# Side-chain preferences of a minibinder against DinB

The target is the damage-inducible protein DinB from Bacillales, and the sequence used here may represent one domain of it. Its binding site combines a helical surface, rich in methionine, histidine and aromatic residues, with neighbouring loops. The binder is a miniprotein of 94 residues.

Target sequence: MNKKTGPDQNGGMLMSSQVIQLYEYHVWANKTVFEHLRKLPEEVWNKEITSVFPSVCQLMSHIYAMDTMWLSVMRERPFNEARELLMRLLEESKTESLEGVEKRFIETENKYRDFLNTCDFEKTIPLAHPVYGSVSTPLSGLVQHVVNHGTYHRGNLTAMLHQLGHSGVPTDYVFYLYTV

Starting binder sequence: GITRRGNIVELEFDTLQEARDFQEEVRKFAKEHRLDDGRPMVKSTRIIPRRGPDGKIKYVLQITFNQDLDKFSEKEEYTLIDLLFFYLMRGKGM

The predicted pose of the binder on its target:
């Protein structure tokens, strides 16, 4: 029995299914990046460059660590715990191999899937920023942010790869649609 | 780099403009945060050019607080750590 597309008022996909589809896009896009990176010369992973991040490894580590921190926030862990988690994950992953970082991505993706299958996407999550103050968003909005943040940085990745003399790989949402 | 001593935090930047940009963020922070006793958390800021051992100039944003850092309450410490986290993530997105 497939229950992820049950009926709604608009005769289409439920909001929860749309949010899960967006997250699955994020998973596909990251997998596509790692498939591409494995084809490149091994030294590309750690090659130091002058950019937003000093290497491809540190950019990918940032995406992984932020995804994991945002999951802690979605689970309503205290922000200081989520921040401490982030800093530890950044430190641990910034010196890992491509395969090591990819394994970390997969582990976090599995945790997201477990959480997203049981969460309330309409639950309001408060966010506080030391400069910009407080805002609230539904949990679905944080999932949207995680997907947008990943997309933002995969654009940076493409630019960094071109600086290193290599092409990027397309991960626009429309390409995901051709795979489903 | 981040250093903390006494009632001072120093944040290092590669360019003057980066230091000035973050100084403005600290001014916004200062408007929103007070010590538990009601005083503003931040007393003052200034930017100091500093020559490193490699001969390169770095720009240090010196933030002076109205209380010694080791006397911050738990809430005050978390507020400072949030600002330092914002510094570390500057320009990188979240």
């Amino acid at each position: 029995m497939n229950k992820k597309t049950g009926p709604d008022q608009n005769g289409g996909m439920l909001m929860s299914s749309q949010v899960i589809q967006l997250y699955e896009y994020h998973v596909w896009a990251n997998k596509t990046v790692f498939e591409h990176l494995r084809k490149l010369p091994e030294e590309v992973w750690n090659k130091e460059i002058t950019s937003v991040f000093p290497s491809v490894c540190q950019l990918m580590s940032h995406i992984y660590a932020m995804d994991t921190m945002w999951l802690s926030v979605m689970r309503e862990r205290p922000f200081n715990e989520a921040r401490e988690l982030l800093m530890r994950l950044l430190e641990e992953s910034k010196t890992e191999s491509l395969e090591g970082v990819e394994k970390r991505f997969i582990e976090t993706e599995n945790k997201y899937r477990d959480f997203l299958n049981t969460c309330d996407f309409e639950k309001t999550i408060p966010l506080a920023h030391p400069v910009y103050g407080s805002v609230s968003t539904p949990l679905s909005g944080l999932v949207q942010h995680v997907v947008n943040h990943g997309t933002y940085h995969r654009g940076n990745l493409t630019a960094m790869l071109h600086q290193l003399g290599h092409s990027g790989v397309p991960t626009d949402y429309v390409f995901y649609l051709y795979t489903v | 780099g981040i250093t903390r001593r006494g009632n001072i935090v120093e944040l290092e930047f590669d360019t003057l403009q980066e230091a000035r940009d973050f100084q403005e963020e600290v001014r916004k922070f200062a408007k929103e945060h007070r010590l538990d006793d009601g005083r503003p958390m931040v007393k003052s800021t200034r930017i100091i050019p500093r020559r490193g051992p490699d001969g390169k100039i770095k720009y240090v944003l010196q933030i002076t607080f109205n209380q010694d850092l080791d006397k911050f309450s738990e809430k005050e410490e978390y507020t400072l750590i949030d600002l330092l986290f914002f510094y570390l993530m500057r320009g990188k997105g979240m």

All structures and outcomes described here are computed, and none has been measured in an experiment.

The binder's first helix faces the target loop running from His129 to Gly133. Its second helix lies between that loop and the target helix bearing Phe79 and Arg83, while its C-terminal tail reaches toward target His62 and Trp70. Each mutant is compared with the reference, meaning the best design so far, which is initially the starting sequence.

## The second helix and the tail

Introduce Phe85 to Tyr in the binder, and the predicted result is a decline in binding. From the second helix, the phenylalanine rests against target Phe79, Arg83, Leu86 and Met87. The mutant cannot be placed reliably on the target, so its contacts are unknown, but a hydroxyl group may be costly to bury in such largely nonpolar surroundings.

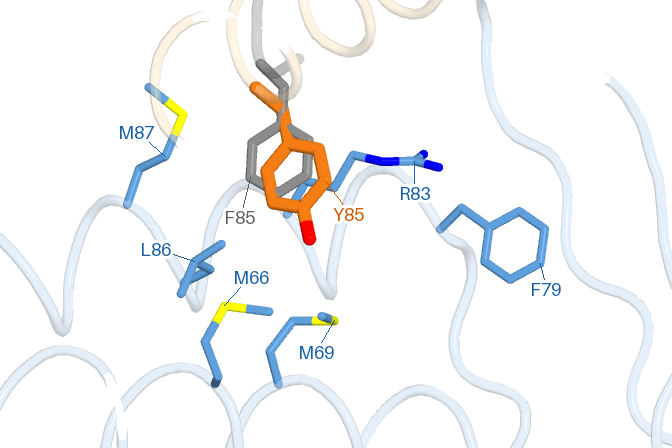
Phe85 to Tyr, with the old side chain in gray, the new one in orange and target residues, including Phe79, Arg83, Leu86 and Met87, in blue. Each close-up shows one of several predicted models, with close polar atoms joined by dashes; the description keeps to bonds found in a majority of the models.

In the model, Met94 to His renders the binder less sticky toward the target. This terminal methionine lies against target Met66, and its backbone forms hydrogen bonds with target Trp70 and His145. No dependable binding mode emerges for the mutant. A rigid, polar ring is plausibly a poor substitute for a flexible hydrophobic chain here.

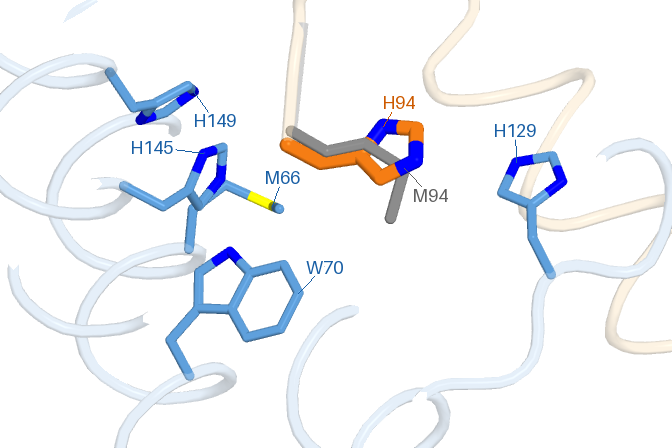
Met94 to His, with target Met66, Trp70, His129, His145 and His149.

Against the reference, the mutant combining Met89 to Lys with Lys92 to Leu loses heavily on predicted affinity. Met89, in the second helix, only grazes target His62 and Met66. Lys92, in the tail, leans on target Phe53 and hydrogen-bonds through its backbone to target His62 and His153. The mutant's placement is uncertain, and the loss cannot be assigned to either mutation alone.

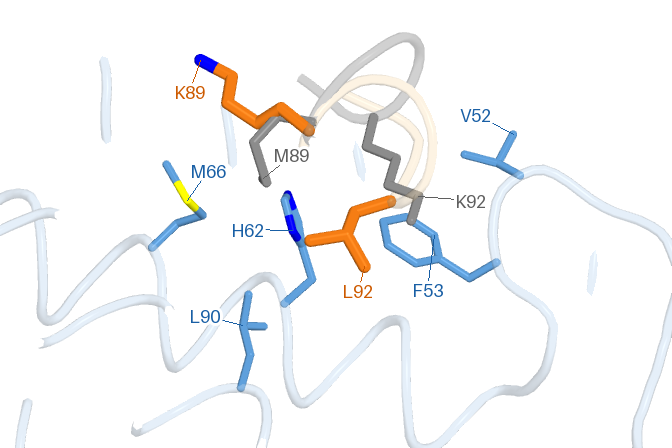
Met89 to Lys and Lys92 to Leu, laid onto the earlier design's pose, with target Val52, Phe53, His62 and Met66.

The Ile81 to Tyr form of the binder is expected to grip the target about as tightly as the reference. Either side chain sits against target Arg83, so the larger ring finds no new partner from this second-helix position. Elsewhere, the hydrogen bond from binder Glu25 to target Tyr132 disappears. The starting design remains the reference.

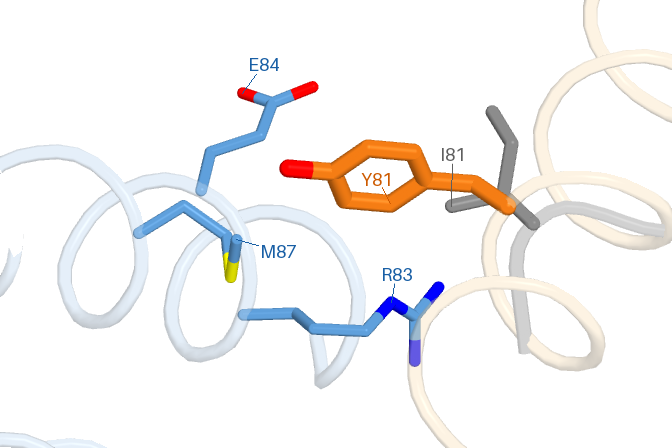
Ile81 to Tyr, with target Arg83, Glu84 and Met87.

## Polar and aromatic contacts across the helices and tail

For Glu25 to Asp, the predicted outcome is a gain of affinity. The glutamate, in the first helix, touches target Val131 and hydrogen-bonds to target Tyr132. The shorter aspartate keeps the charge and the Val131 contact but gives up the hydrogen bond, so the contacts do not explain the gain. Asp25 is carried forward.

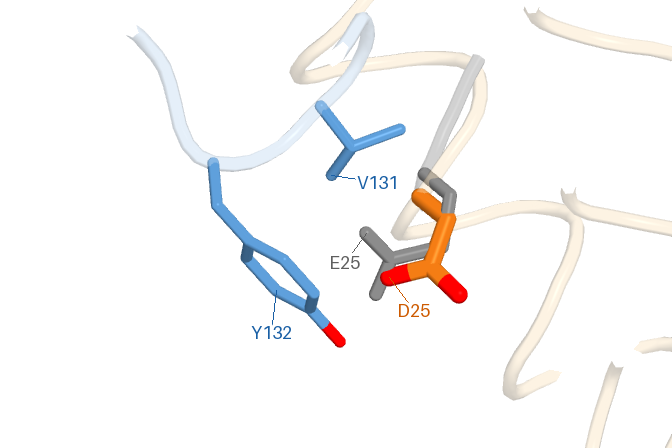
Glu25 to Asp, with target Val131 and Tyr132.

Introducing Tyr78 to Asn brings an improvement in computed binding. The tyrosine, in the second helix, lies against target Asn80 and hydrogen-bonds to it, whereas the asparagine merely brushes target Asn80 and Arg83. The bulky ring may carry a cost that its contacts do not reveal. Asn78 joins Asp25 in the reference.

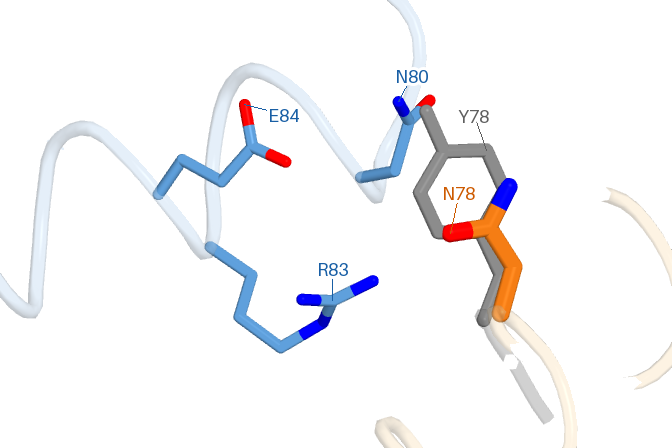
Tyr78 to Asn, with target Asn80, Arg83 and Glu84.

Together, Asn78 to Ala and Lys92 to Thr render the modelled binder less sticky toward the target. Ala78 has no persistent contact with the target, while Thr92 preserves both the contact with target Phe53 and the backbone hydrogen bonds to target His62 and His153. The cause could be the loss of the asparagine's light contacts, the short, branched and uncharged threonine, or both.

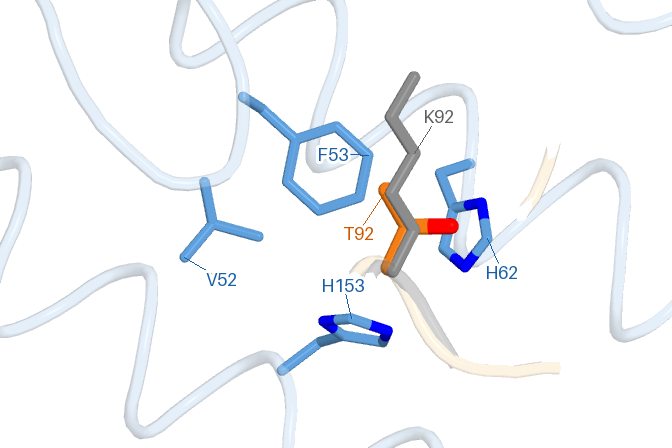
Lys92 to Thr, with target Val52, Phe53, His62 and His153.

Compared with the reference, the Phe29 to Leu mutant loses by a wide margin on predicted affinity. Both side chains reach from the first helix to target Pro130, but in the mutant, binder Phe86 no longer meets target Val131. Aromatic rings stack well against proline, and this one may also help hold the two binder helices in register with the target loop.

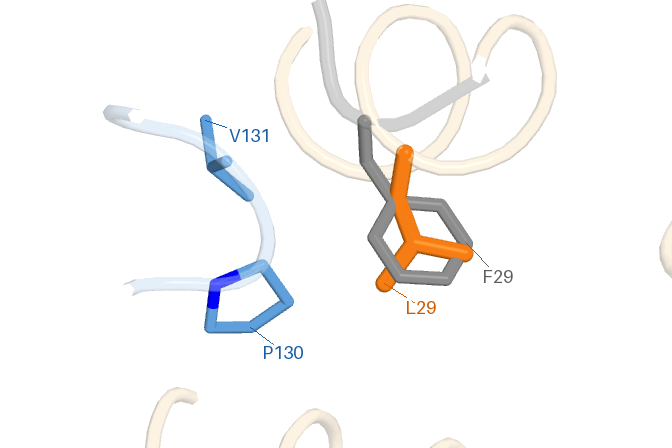
Phe29 to Leu, with target Pro130 and Val131.

The Lys92 to Arg form is predicted to hold the target about as tightly as the reference does. Arginine retains the positive charge, the contact with target Phe53 and the backbone bonds to target His62 and His153. It adds a hydrogen bond to the backbone of target Val52, without evident benefit, and Lys92 is kept.

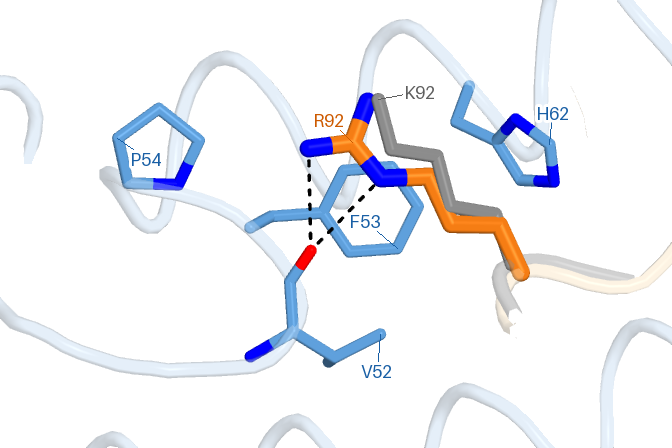
Lys92 to Arg, with target Val52, Phe53, Pro54 and His62.

For Asp82 to Ser, the computed outcome is essentially no change in affinity. The aspartate, in the second helix, contacts target Phe79 and Pro130 and forms a salt bridge with target Arg83. Serine keeps only the Pro130 contact, while binder Asn78 settles against target Asn80. The salt bridge therefore seems dispensable, perhaps because removing water from the charges offsets their attraction. The reference retains Asp82.

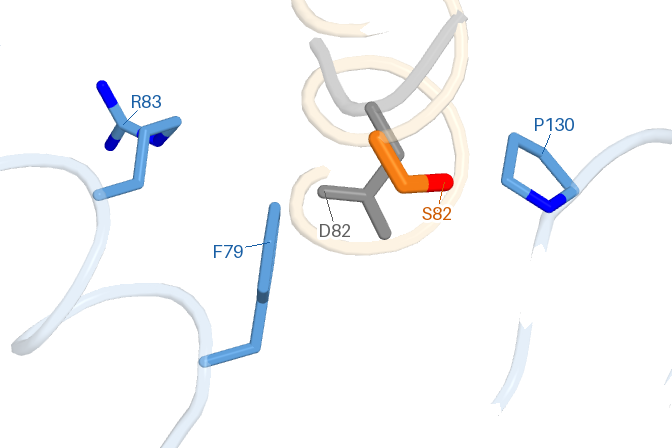
Asp82 to Ser, with target Phe79, Arg83 and Pro130.

## Around the target's Pro130 loop

Introduce Asp25 to Glu together with Phe86 to Asn, and the prediction is a steep decline in binding. In the reference, Phe86 extends from the second helix to target His129, Val131 and Tyr132. Asn86 scarcely reaches target Pro130, and the restored Glu25 lacks the aspartate's contact with Val131. Binder Lys28, Phe29 and His33 also lose their hold on the loop, while binder Asn78, Ile81 and Leu88 gain contacts with target Asn80, Glu84 and Met87, respectively.

This pattern suggests that the binder shifts from the loop toward the target helix. Removal of the aromatic ring is a plausible cause, but glutamate is already the less favored residue at position 25, so both mutations may contribute.

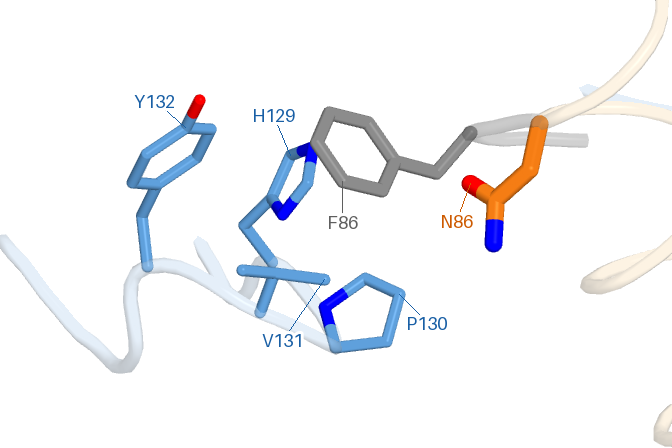
Phe86 to Asn, with target His129, Pro130, Val131 and Tyr132.

Asp82 to Trp renders the binder far less sticky toward the target in the model. Tryptophan still meets target Phe79 and Pro130 but cannot form the salt bridge with target Arg83. Since serine gives up that bridge without penalty, the likelier explanation is that the large indole ring fits poorly between the target's helix and loop.

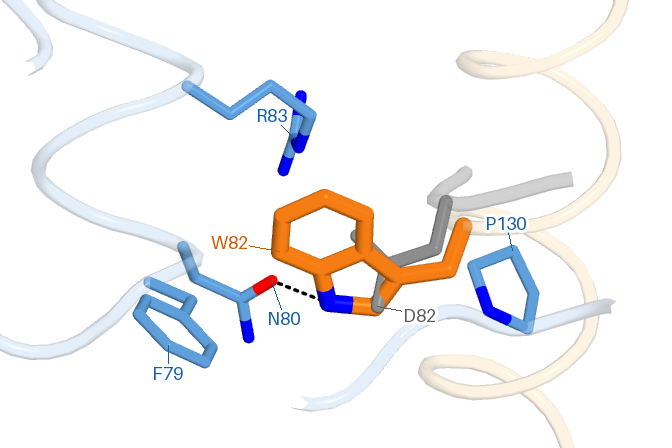
Asp82 to Trp, with target Phe79, Asn80, Arg83 and Pro130.

Against the reference, the Phe29 to Trp mutant loses on computed affinity. The contact with target Pro130 survives, but binder His33 no longer hydrogen-bonds to that proline's backbone. The penalty is milder than with leucine, which suggests that an aromatic face is useful here and that the larger ring disturbs its neighbours.

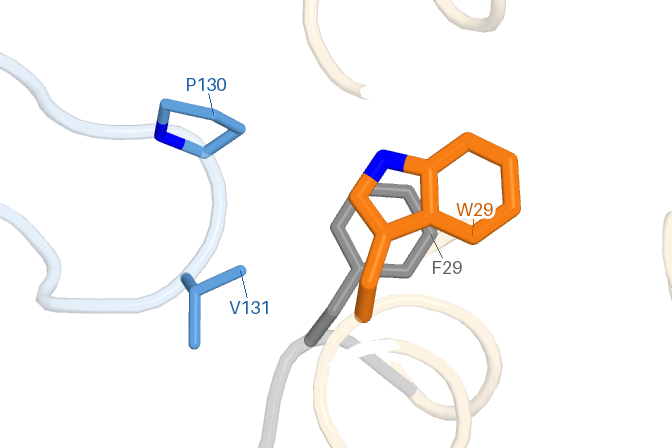
Phe29 to Trp, with target Pro130 and Val131.

The form carrying Glu32 to Arg and Phe86 to Tyr is predicted to grip the target more tightly. Glu32, in the first helix, has no lasting partner on the target, whereas Arg32 hydrogen-bonds to the backbone of target Val131 and Tyr132 and rests on Gly133. Tyr86 preserves the ring's contacts with target His129, Val131 and Tyr132 and adds a hydrogen bond to Tyr132. Both new side chains appear suited to the loop's polar groups, although their contributions cannot be separated. Both mutations enter the reference.

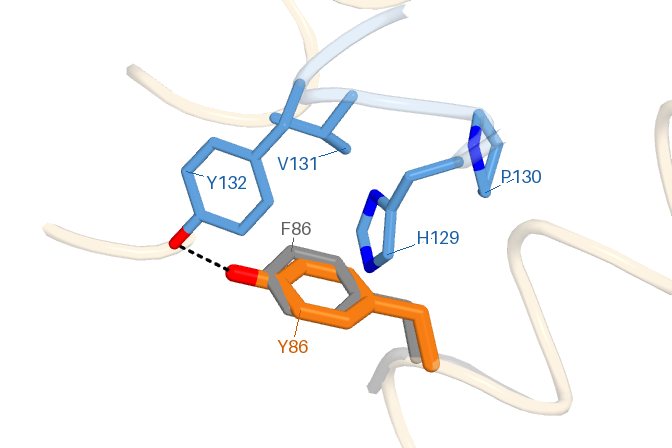
Phe86 to Tyr, with target His129, Pro130, Val131 and Tyr132.

For His33 to Tyr combined with Leu83 to Tyr, the expected outcome is a large loss of affinity. Binder His33, in the loop after the first helix, hydrogen-bonds to the backbone of target Pro130, and binder Leu83, in the second helix, only skims target Pro130 and Val131. The mutant has no trustworthy modelled arrangement on the target. Loss of the hydrogen bond or crowding by the new rings could be responsible.

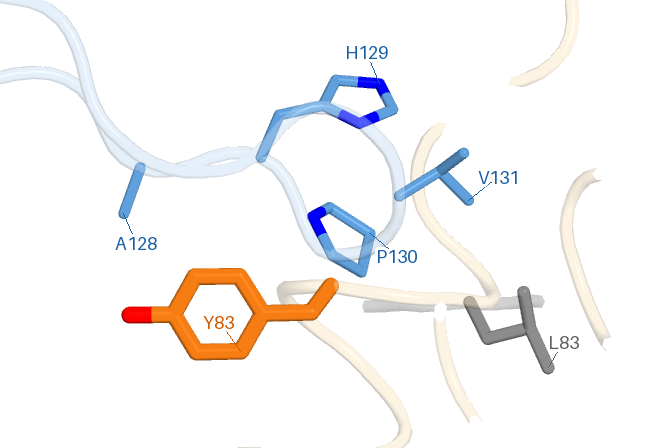
Leu83 to Tyr, laid onto the earlier design's pose, with target Ala128, His129, Pro130 and Val131.

Introducing Arg32 to Trp produces a decline in predicted binding. Tryptophan keeps the contact with target Gly133 and the hydrogen bond to the backbone of target Val131, but loses the bond to the Tyr132 backbone. Arginine's flexible chain and multiple donors can probably bridge adjacent backbone carbonyls in a way that the lone indole NH cannot. Arg32 is retained.

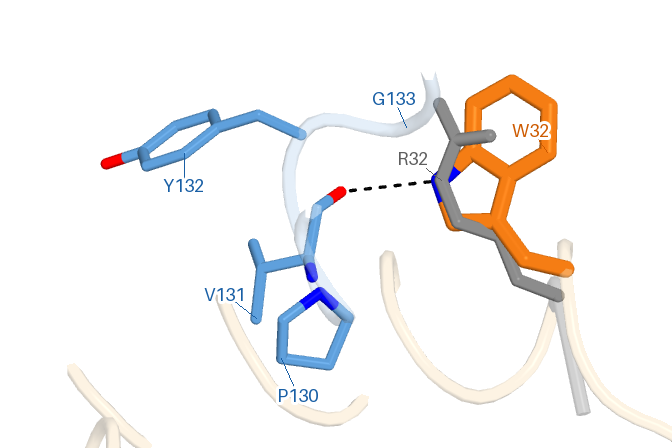
Arg32 to Trp, with target Pro130, Val131, Tyr132 and Gly133.

## The interface as a whole

The best design overall carries Glu25 to Asp, Glu32 to Arg, Tyr78 to Asn and Phe86 to Tyr. It is predicted to bind far better than the starting design, and its interface is modelled with confidence.

Final binder sequence: GITRRGNIVELEFDTLQEARDFQEDVRKFAKRHRLDDGRPMVKSTRIIPRRGPDGKIKYVLQITFNQDLDKFSEKEENTLIDLLFYYLMRGKGM

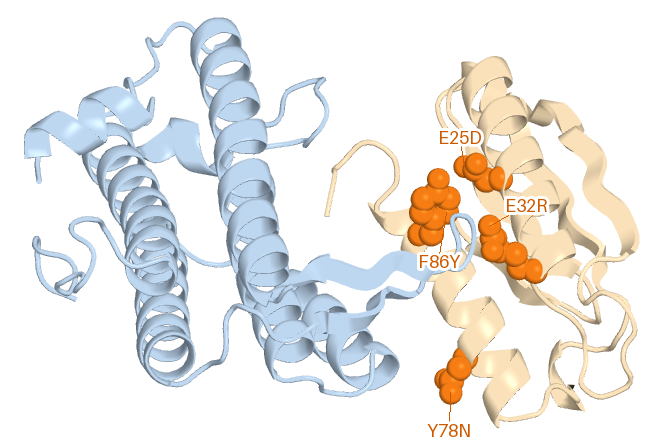
The whole final complex, with the target in pale blue, the binder in pale orange and the side chains that differ from the start as orange spheres.

The predictions favor a binder that surrounds the target's Pro130 loop with well-sized aromatic rings and hydrogen-bond donors. On the binder, this means phenylalanine at position 29, histidine at 33, and arginine at 32 paired with tyrosine at 86, supported by Asp25 and Lys28 against target Val131. Facing the target helices, they favor nonpolar Phe85 and Met94 on the binder, with a long, basic side chain at position 92 and the tail's backbone hydrogen bonds intact. Binder position 78 does better with asparagine than tyrosine, position 81 accepts isoleucine or tyrosine, and position 82 accepts a small side chain, either aspartate or serine.

The changes to avoid in the binder, according to the same predictions, are leucine or tryptophan at 29, tryptophan at 32 or 82, and polar rings at 85 or 94. Asn86, Tyr33 with Tyr83, Lys89 with Leu92, and Ala78 with Thr92 also appear unfavorable, although that evidence comes only from double mutants.